# A nanobody against a NifU C-terminal domain protein

Our target was the NIF system FeS cluster assembly NifU C-terminal domain-containing protein from Candidatus Uhrbacteria, and the sequence may represent just one domain of it.

Here is the target: MDARLQIEEGIAHLKPILASAGRAIDVVEVATPKAVIRLSGFCGGCACSDSYKQGLRDLIAERCPELTDISFIEV

And here is the starting nanobody: EVQLVESGGGLVQPGGSLRLSCAASGFTISDYYMAWFRQAPGKEREFVAESSSGGIKFYGASVVGRFTMSRDDSKNTVYLQMNSLRAEDTAVYYCAALRSSSDDGDYEYWGQGTLVTVSS

Folding the sequences together gives this model.
């Protein structure tokens, strides 16, 4: 299965929860070994943003272990 | 019959701690996202924490750094360790379950809730 689709499936259930709080997670780019994820509406560089980044790294490591270079864009 | 039964709620002073438990029956949690939500009087239900079947965790912004969720698949139970409690944490806390194959975010099973009151 496509690595982008694997990430999207893993976060799909979170999107409504995040949207109710004015937040979003978007997959910007997947080009093995790289993934770029955008976090919207988080308070950039805060404990909540860092917690979500770690959860996303763990999700990607579980579902797409070939993606080893993960970066985040906070908006 | 599927059931989620929360326990461990009570009255606690600000700065205190409580540990909530949610025992599942009628299904095994190993294939489910397990989550905690809470609802304070007059407010909408708020996401608190979630754990995937693989133990991947996400937390709501209002509780990150203070609450820790864990799961014990062998006991079919999930926990919420609540530290540094504040008056605004006062709410009924609900356990919920969503099959891991689901992608719509509508949690399928819900407990009856356990009341946490944080008051000086």
């Amino acid at each position: 299965m496509d690595a982008r689709l694997q990430i999207e499936e893993g976060i799909a259930h979170l999107k409504p929860i995040l949207a109710s709080a004015g937040r979003a997670i978007d997959v910007v780019e997947v080009a093995t070994p790289k993934a770029v994820i955008r976090l919207s509406g988080f308070c950039g560089g805060c404990a909540c943003s860092d917690s979500y980044k770690q959860g996303l790294r763990d999700l990607i490591a579980e579902r797409c272990p070939e993606l080893t270079d993960i970066s985040f864009i906070e908006v | 019959e599927v059931q989620l039964v929360e326990s461990g709620g009570g009255l606690v002073q600000p700065g205190g701690s409580l540990r909530l438990s949610c025992a599942a029956s009628g299904f095994t949690i190993s294939d489910y996202y397990m989550a905690w939500f809470r609802q304070a009087p007059g407010k909408e239900r708020e996401f608190v924490a979630e754990s995937s079947s693989g133990g991947i965790k996400f937390y709501g912004a209002s509780v990150v750094g203070r609450f820790t969720m864990s799961r014990d698949d062998s006991k079919n139970t999930v926990y919420l360790q609540m530290n540094s409690l504040r008056a605004e944490d006062t709410a009924v806390y609900y356990c919920a379950a969503l099959r891991s194959s689901s992608d719509d975010g509508d949690y399928e099973y819900w407990g009856q809730g356990t009341l946490v009151t944080v008051s000086s």

The site was largely helical. It took in a stretch of the target from E9 to I17 and another from A47 to R63, together offering hydrophobic side chains, charged ones and a histidine. Numbering runs sequentially along each chain, rather than following an antibody scheme.

Every structure here was computed, and every shift in binding reflects a model's assessment of the interface, not a measurement. Each variant was built on the best design so far, which I'll call the working design, and compared with it. Changes always refer to the binder.

## CDR1 and CDR2 against the helices

Let's begin with F58R, for which the predicted binding outlook was strongly negative. The binder's F58, in CDR2, had rested against the target's L14, Y52, G55 and L56. With arginine there, the model could not place the binder reliably. That patch is mostly nonpolar, so it was presumably a poor home for a flexible, charged side chain.

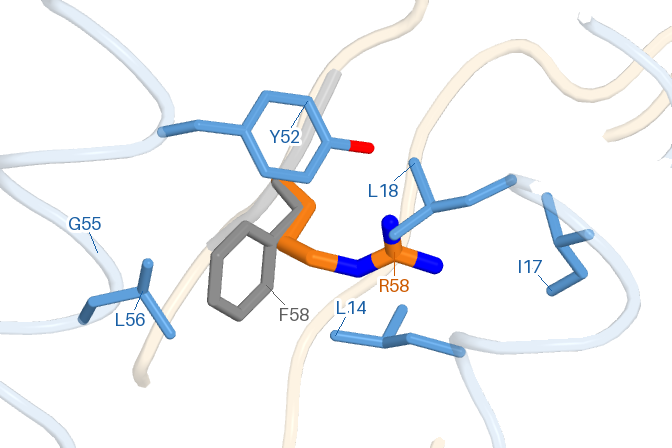
F58R laid onto the earlier design's pose near target L14, I17, L18, Y52, G55 and L56, with the old side chain gray, the new one orange and target residues blue. Each close-up shows one of several predicted models, with close polar atoms joined by dashes; the text follows the consensus of the predictions, so the two can differ.

What the E50Q variant did to predicted binding, relative to the working design, was reduce it greatly. The binder's E50, also in CDR2, had both hydrogen-bonded to the target's H13 and pressed against it. Glutamine kept a hydrogen bond but lost the close fit, and the binder's L98 came off H13 too. The two side chains are nearly the same size, so the negative charge may have helped organize this spot. We stayed with glutamate.

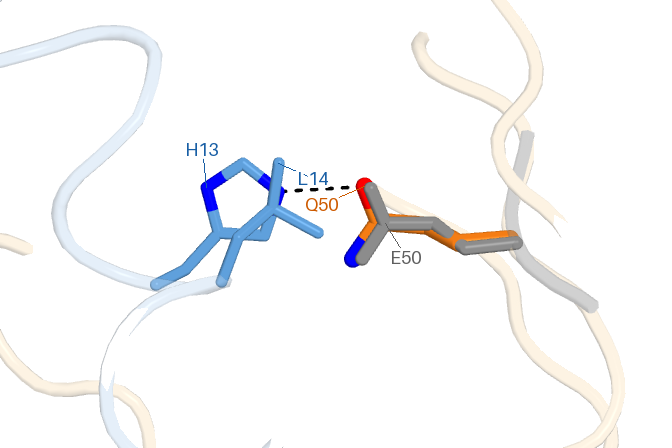
E50Q with the target's H13 and L14.

Once Y33V was in the sequence, computed affinity was much lower. This CDR1 position leaned on the target's H13 both before and after, so the contacts alone don't explain the drop. A short, branched valine may simply have covered less of the histidine than a tyrosine ring did.

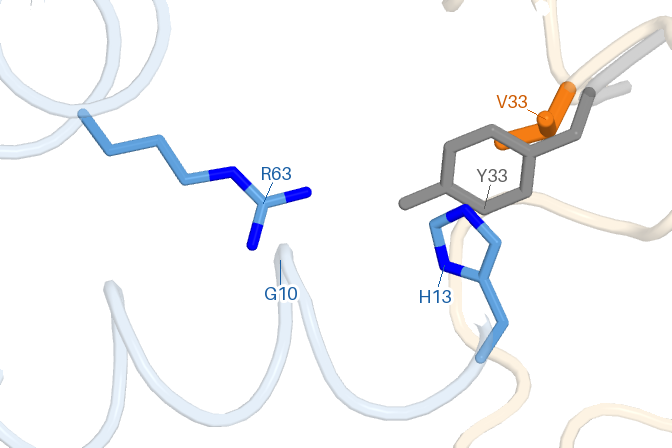
Y33V beside target residues G10, H13 and R63.

Put simply, I56V made this binder stick to the target more tightly in the model. The binder's I56, in CDR2, had lain against the target's G55, D58, L59 and E62. Valine, one carbon smaller, let go of E62 and kept the rest. Perhaps the trimmed side chain sat more comfortably along the helix, with less nonpolar bulk beside that acid. I56V entered the working design.

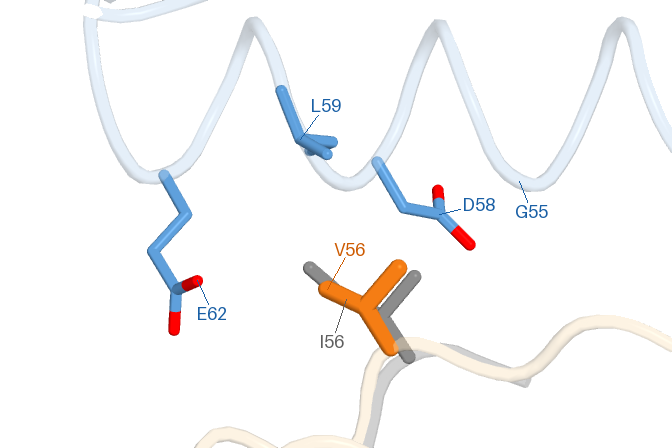
I56V facing the target's G55, D58, L59 and E62.

Next came G54R together with F58I, and the predicted outlook was sharply negative. In CDR2, the binder's G54 had only grazed the target's E62, while F58 had covered the patch around the target's L14 and Y52. You might picture the new arginine pairing with E62, but no dependable binding arrangement emerged. This variant alone couldn't divide the blame between the changes.

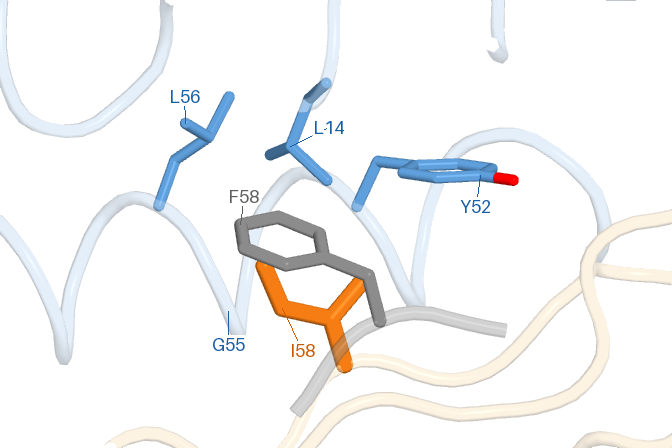
The F58I change with target L14, Y52, G55 and L56.

## CDR3 and the hydrophobic patch

What D104G and D106E together did to modelled binding was improve it. Both sat in CDR3. The binder's D104 had just brushed the target's H13, and glycine brushed A12 as well. Position 106 made no lasting contact with either side chain. Meanwhile, the binder's D103 ended up near the target's E9, an acid beside an acid, which hardly accounts for a gain. Glycine may have let the loop settle differently, but neither change was tested alone. Both joined I56V in the working design.

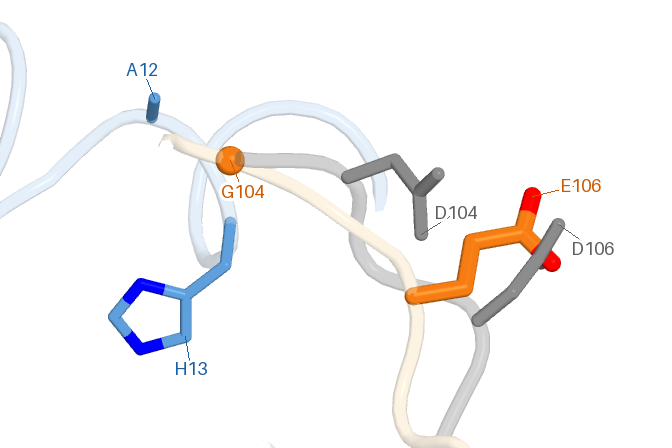
D104G and D106E, shown with the target's A12 and H13.

With F58G in the sequence, predicted affinity was far lower. Glycine left no side chain to meet the target's L14, Y52, G55 and L56, and the model could not settle on a complex. Since this change introduced neither charge nor bulk, it suggested that losing the ring was damaging in itself.

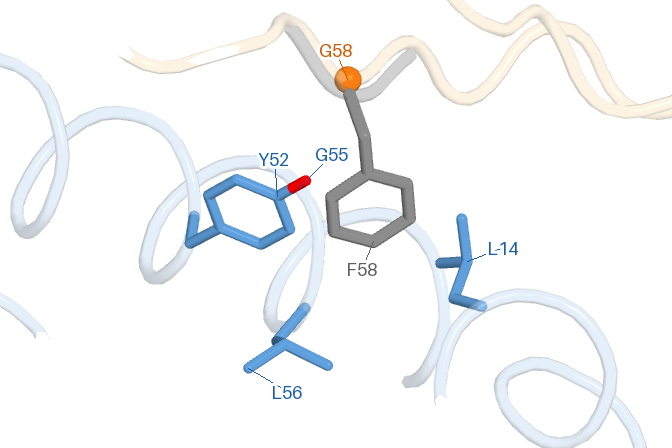
F58G laid onto the earlier design's pose, with target L14, Y52, G55 and L56.

F58I, this time on its own, made the binder stick much less tightly, according to the prediction. The ring's contacts with that same patch again gave way to an uncertain placement. Isoleucine is thoroughly hydrophobic, so the patch apparently wanted something more, probably a broad, flat face. This change could also have been enough to explain the earlier result with G54R.

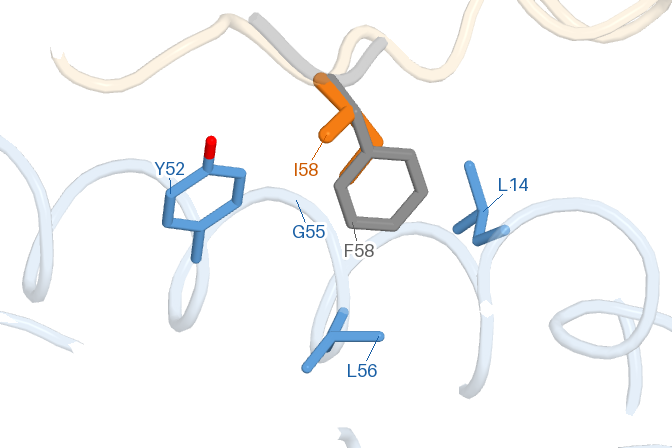
F58I among the target's L14, Y52, G55 and L56.

For Y107L, the computed binding outlook was very unfavorable. In the working design, the binder's Y107 in CDR3 lay against the target's H13. With leucine, there was no trustworthy complex to inspect. Aromatic rings make good partners for histidine, and my inference is that leucine couldn't reproduce that fit, or couldn't support the loop in the same way.

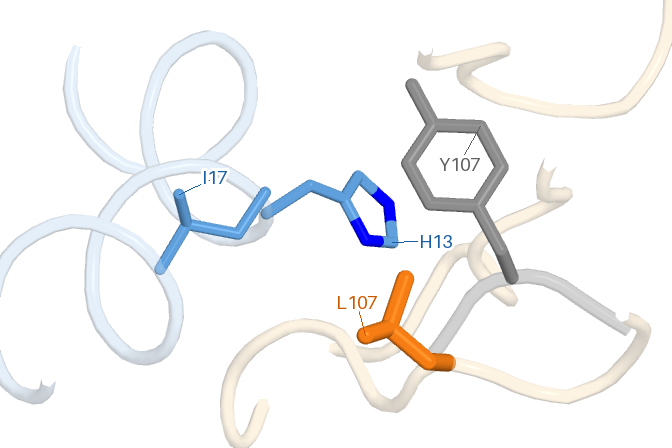
Y107L near the target's H13 and I17.

The effect of Y33K on predicted binding was to reduce it. Like the tyrosine, lysine lay along the target's H13, but it also brought a positive charge close to the target's R63. The binder's E50, which by now also touched the target's L14, lost that contact. Repulsion may have contributed here, although what lysine and the earlier valine had in common was the missing ring.

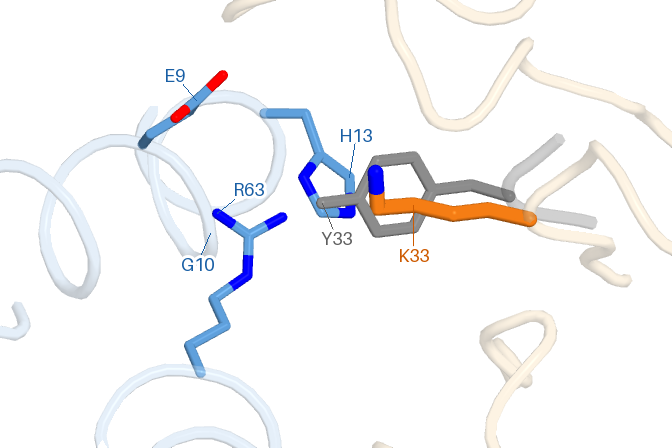
Y33K with target residues E9, G10, H13 and R63.

Once F58R was put into the updated working design, modelled affinity was far lower. As before, trading away the ring that met the target's L14, Y52, G55 and L56 left the binder without a convincing position. The changes adopted in the meantime had evidently not made room for arginine, and F58 stayed.

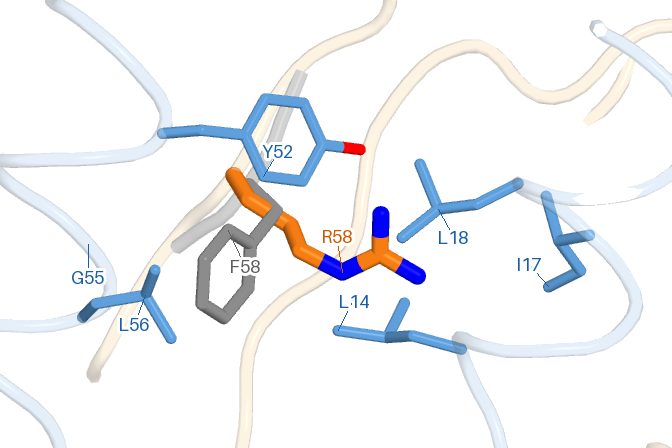
F58R laid onto the earlier design's pose beside target L14, I17, L18, Y52, G55 and L56.

## Around the target's H13 and E9

Put simply, E50P with L98F made the binder hold on far less tightly in the prediction. The binder's E50 had hydrogen-bonded to the target's H13 and nestled against H13 and L14, while L98, in CDR3, had also touched H13. Afterwards, the model found no reliable way to seat the binder. Proline cannot make that side-chain hydrogen bond and may distort a strand, and phenylalanine adds bulk. Either could have been responsible.

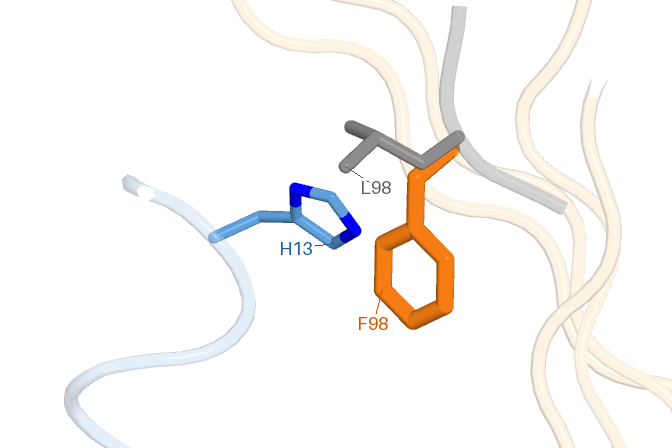
The L98F change laid onto the earlier design's pose, next to the target's H13.

The predicted outlook for L98Y was strongly negative. Tyrosine still met the target's H13, as leucine had. Elsewhere, the binder's E50 lost the target's L14, and its D103 no longer sat near the target's E9. Those shifts suggested that the larger side chain had nudged its neighbors out of place. So a ring was not welcome at every position around the histidine.

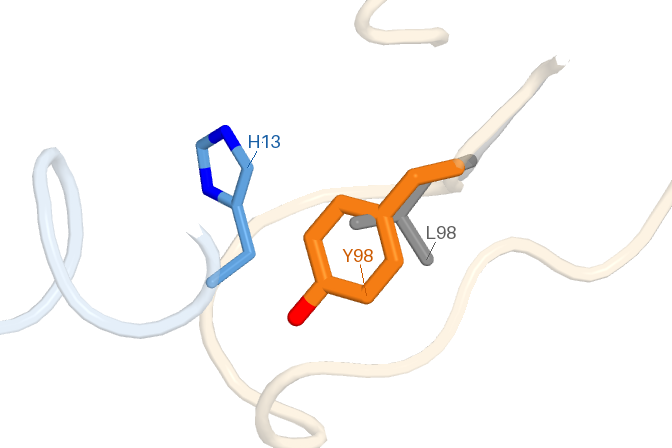
L98Y with the target's H13.

What G54Y and D103K together did to computed binding was weaken it. Where the binder's G54 had scarcely reached the target's E62, tyrosine now rested on it. At position 103, lysine replaced the like-charge pairing with a salt bridge to the target's E9 and lay against that residue. Both sound attractive, yet the binder's E50 lost its contact with the target's L14. The new contacts at the rim may have cost some fit in the center, though we can't say which change did it. Neither was kept.

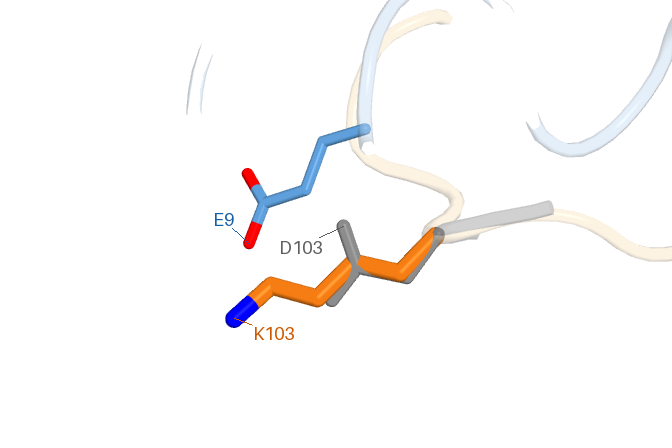
The D103K change and the target's E9.

With E50L and Y59H both in the sequence, expected affinity was much lower. Leucine kept contact with the target's L14 but gave up H13, hydrogen bond included. The binder's Y59, in CDR2, had only skimmed the target's S51 and Y52, whereas histidine there gained a backbone hydrogen bond with Y52. The binder's Y33 also bonded to the backbone of the target's G10, while its V64 left the target's A47 and its D103 left E9. Losing the glutamate was a plausible cause, but this pair didn't isolate it.

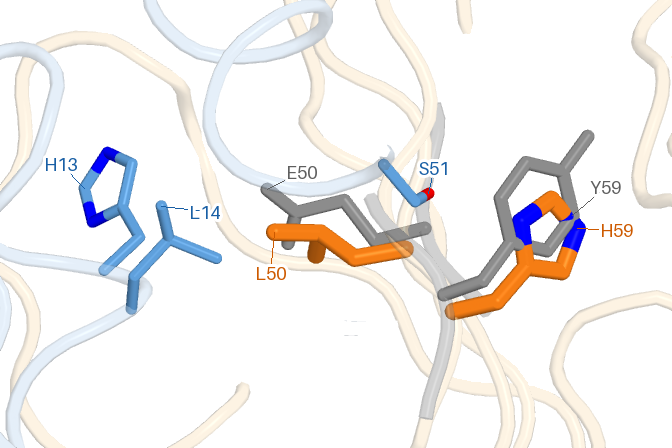
E50L and Y59H with the target's H13, L14 and S51.

And E50V, in the model, made the binder stick far less tightly. Valine lost the glutamate's hold on the target's H13 and only grazed L14 and I17. In CDR3, the binder's S100 and S102 gained backbone hydrogen bonds with H13, and its Y107 met the target's P16. That rearrangement apparently could not replace the glutamate. Recall that glutamine had kept a hydrogen bond and still fared badly, so charge and fit probably both mattered.

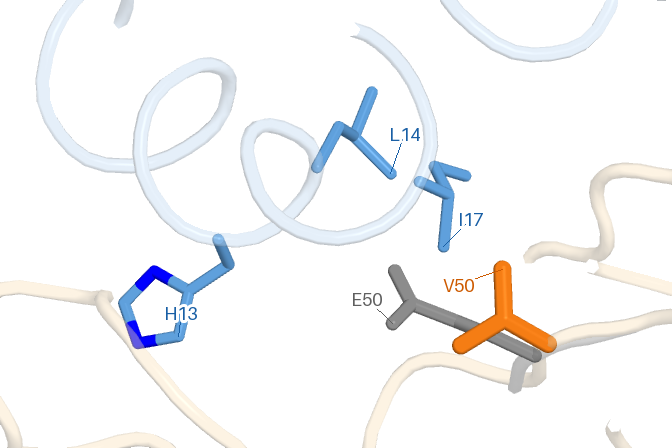
E50V near the target's H13, L14 and I17.

## The interface as a whole

The best design overall carried I56V, D104G and D106E. It was predicted to bind far better than the starting nanobody, and its interface was modelled with confidence.

Here is its sequence: EVQLVESGGGLVQPGGSLRLSCAASGFTISDYYMAWFRQAPGKEREFVAESSSGGVKFYGASVVGRFTMSRDDSKNTVYLQMNSLRAEDTAVYYCAALRSSSDGGEYEYWGQGTLVTVSS

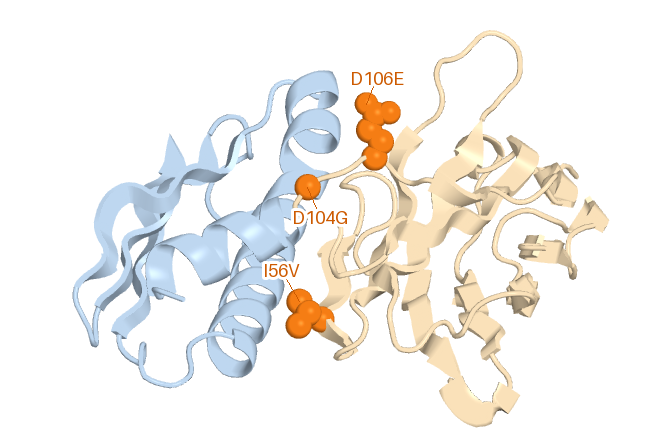
The whole final complex, with the target pale blue, the binder pale orange and the side chains that differ from the start as orange spheres.

So what did this target want? The predictions favored phenylalanine at binder position 58, spread across the target's L14, Y52, G55 and L56. Arginine, glycine and isoleucine were all poor substitutes, and other aromatics went untested. They also favored a close-fitting set of binder side chains around the target's H13: a hydrogen-bonding glutamate at 50, tyrosines at 33 and 107, and leucine at 98. In the framework, the binder's F47 met the target's I17, its A61 met C48, and its V64 met A47 and C48, though none of these was varied.

The predicted gains came from modest changes at the edges: the smaller valine at binder position 56, and glycine at 104 paired with glutamate at 106. The things to avoid, on these predictions, were removing the rings at 33, 58 or 107, replacing the acid at 50, enlarging 98, and counting on a new salt bridge or hydrogen bond to pay for a disturbed fit around the target's H13 and L14.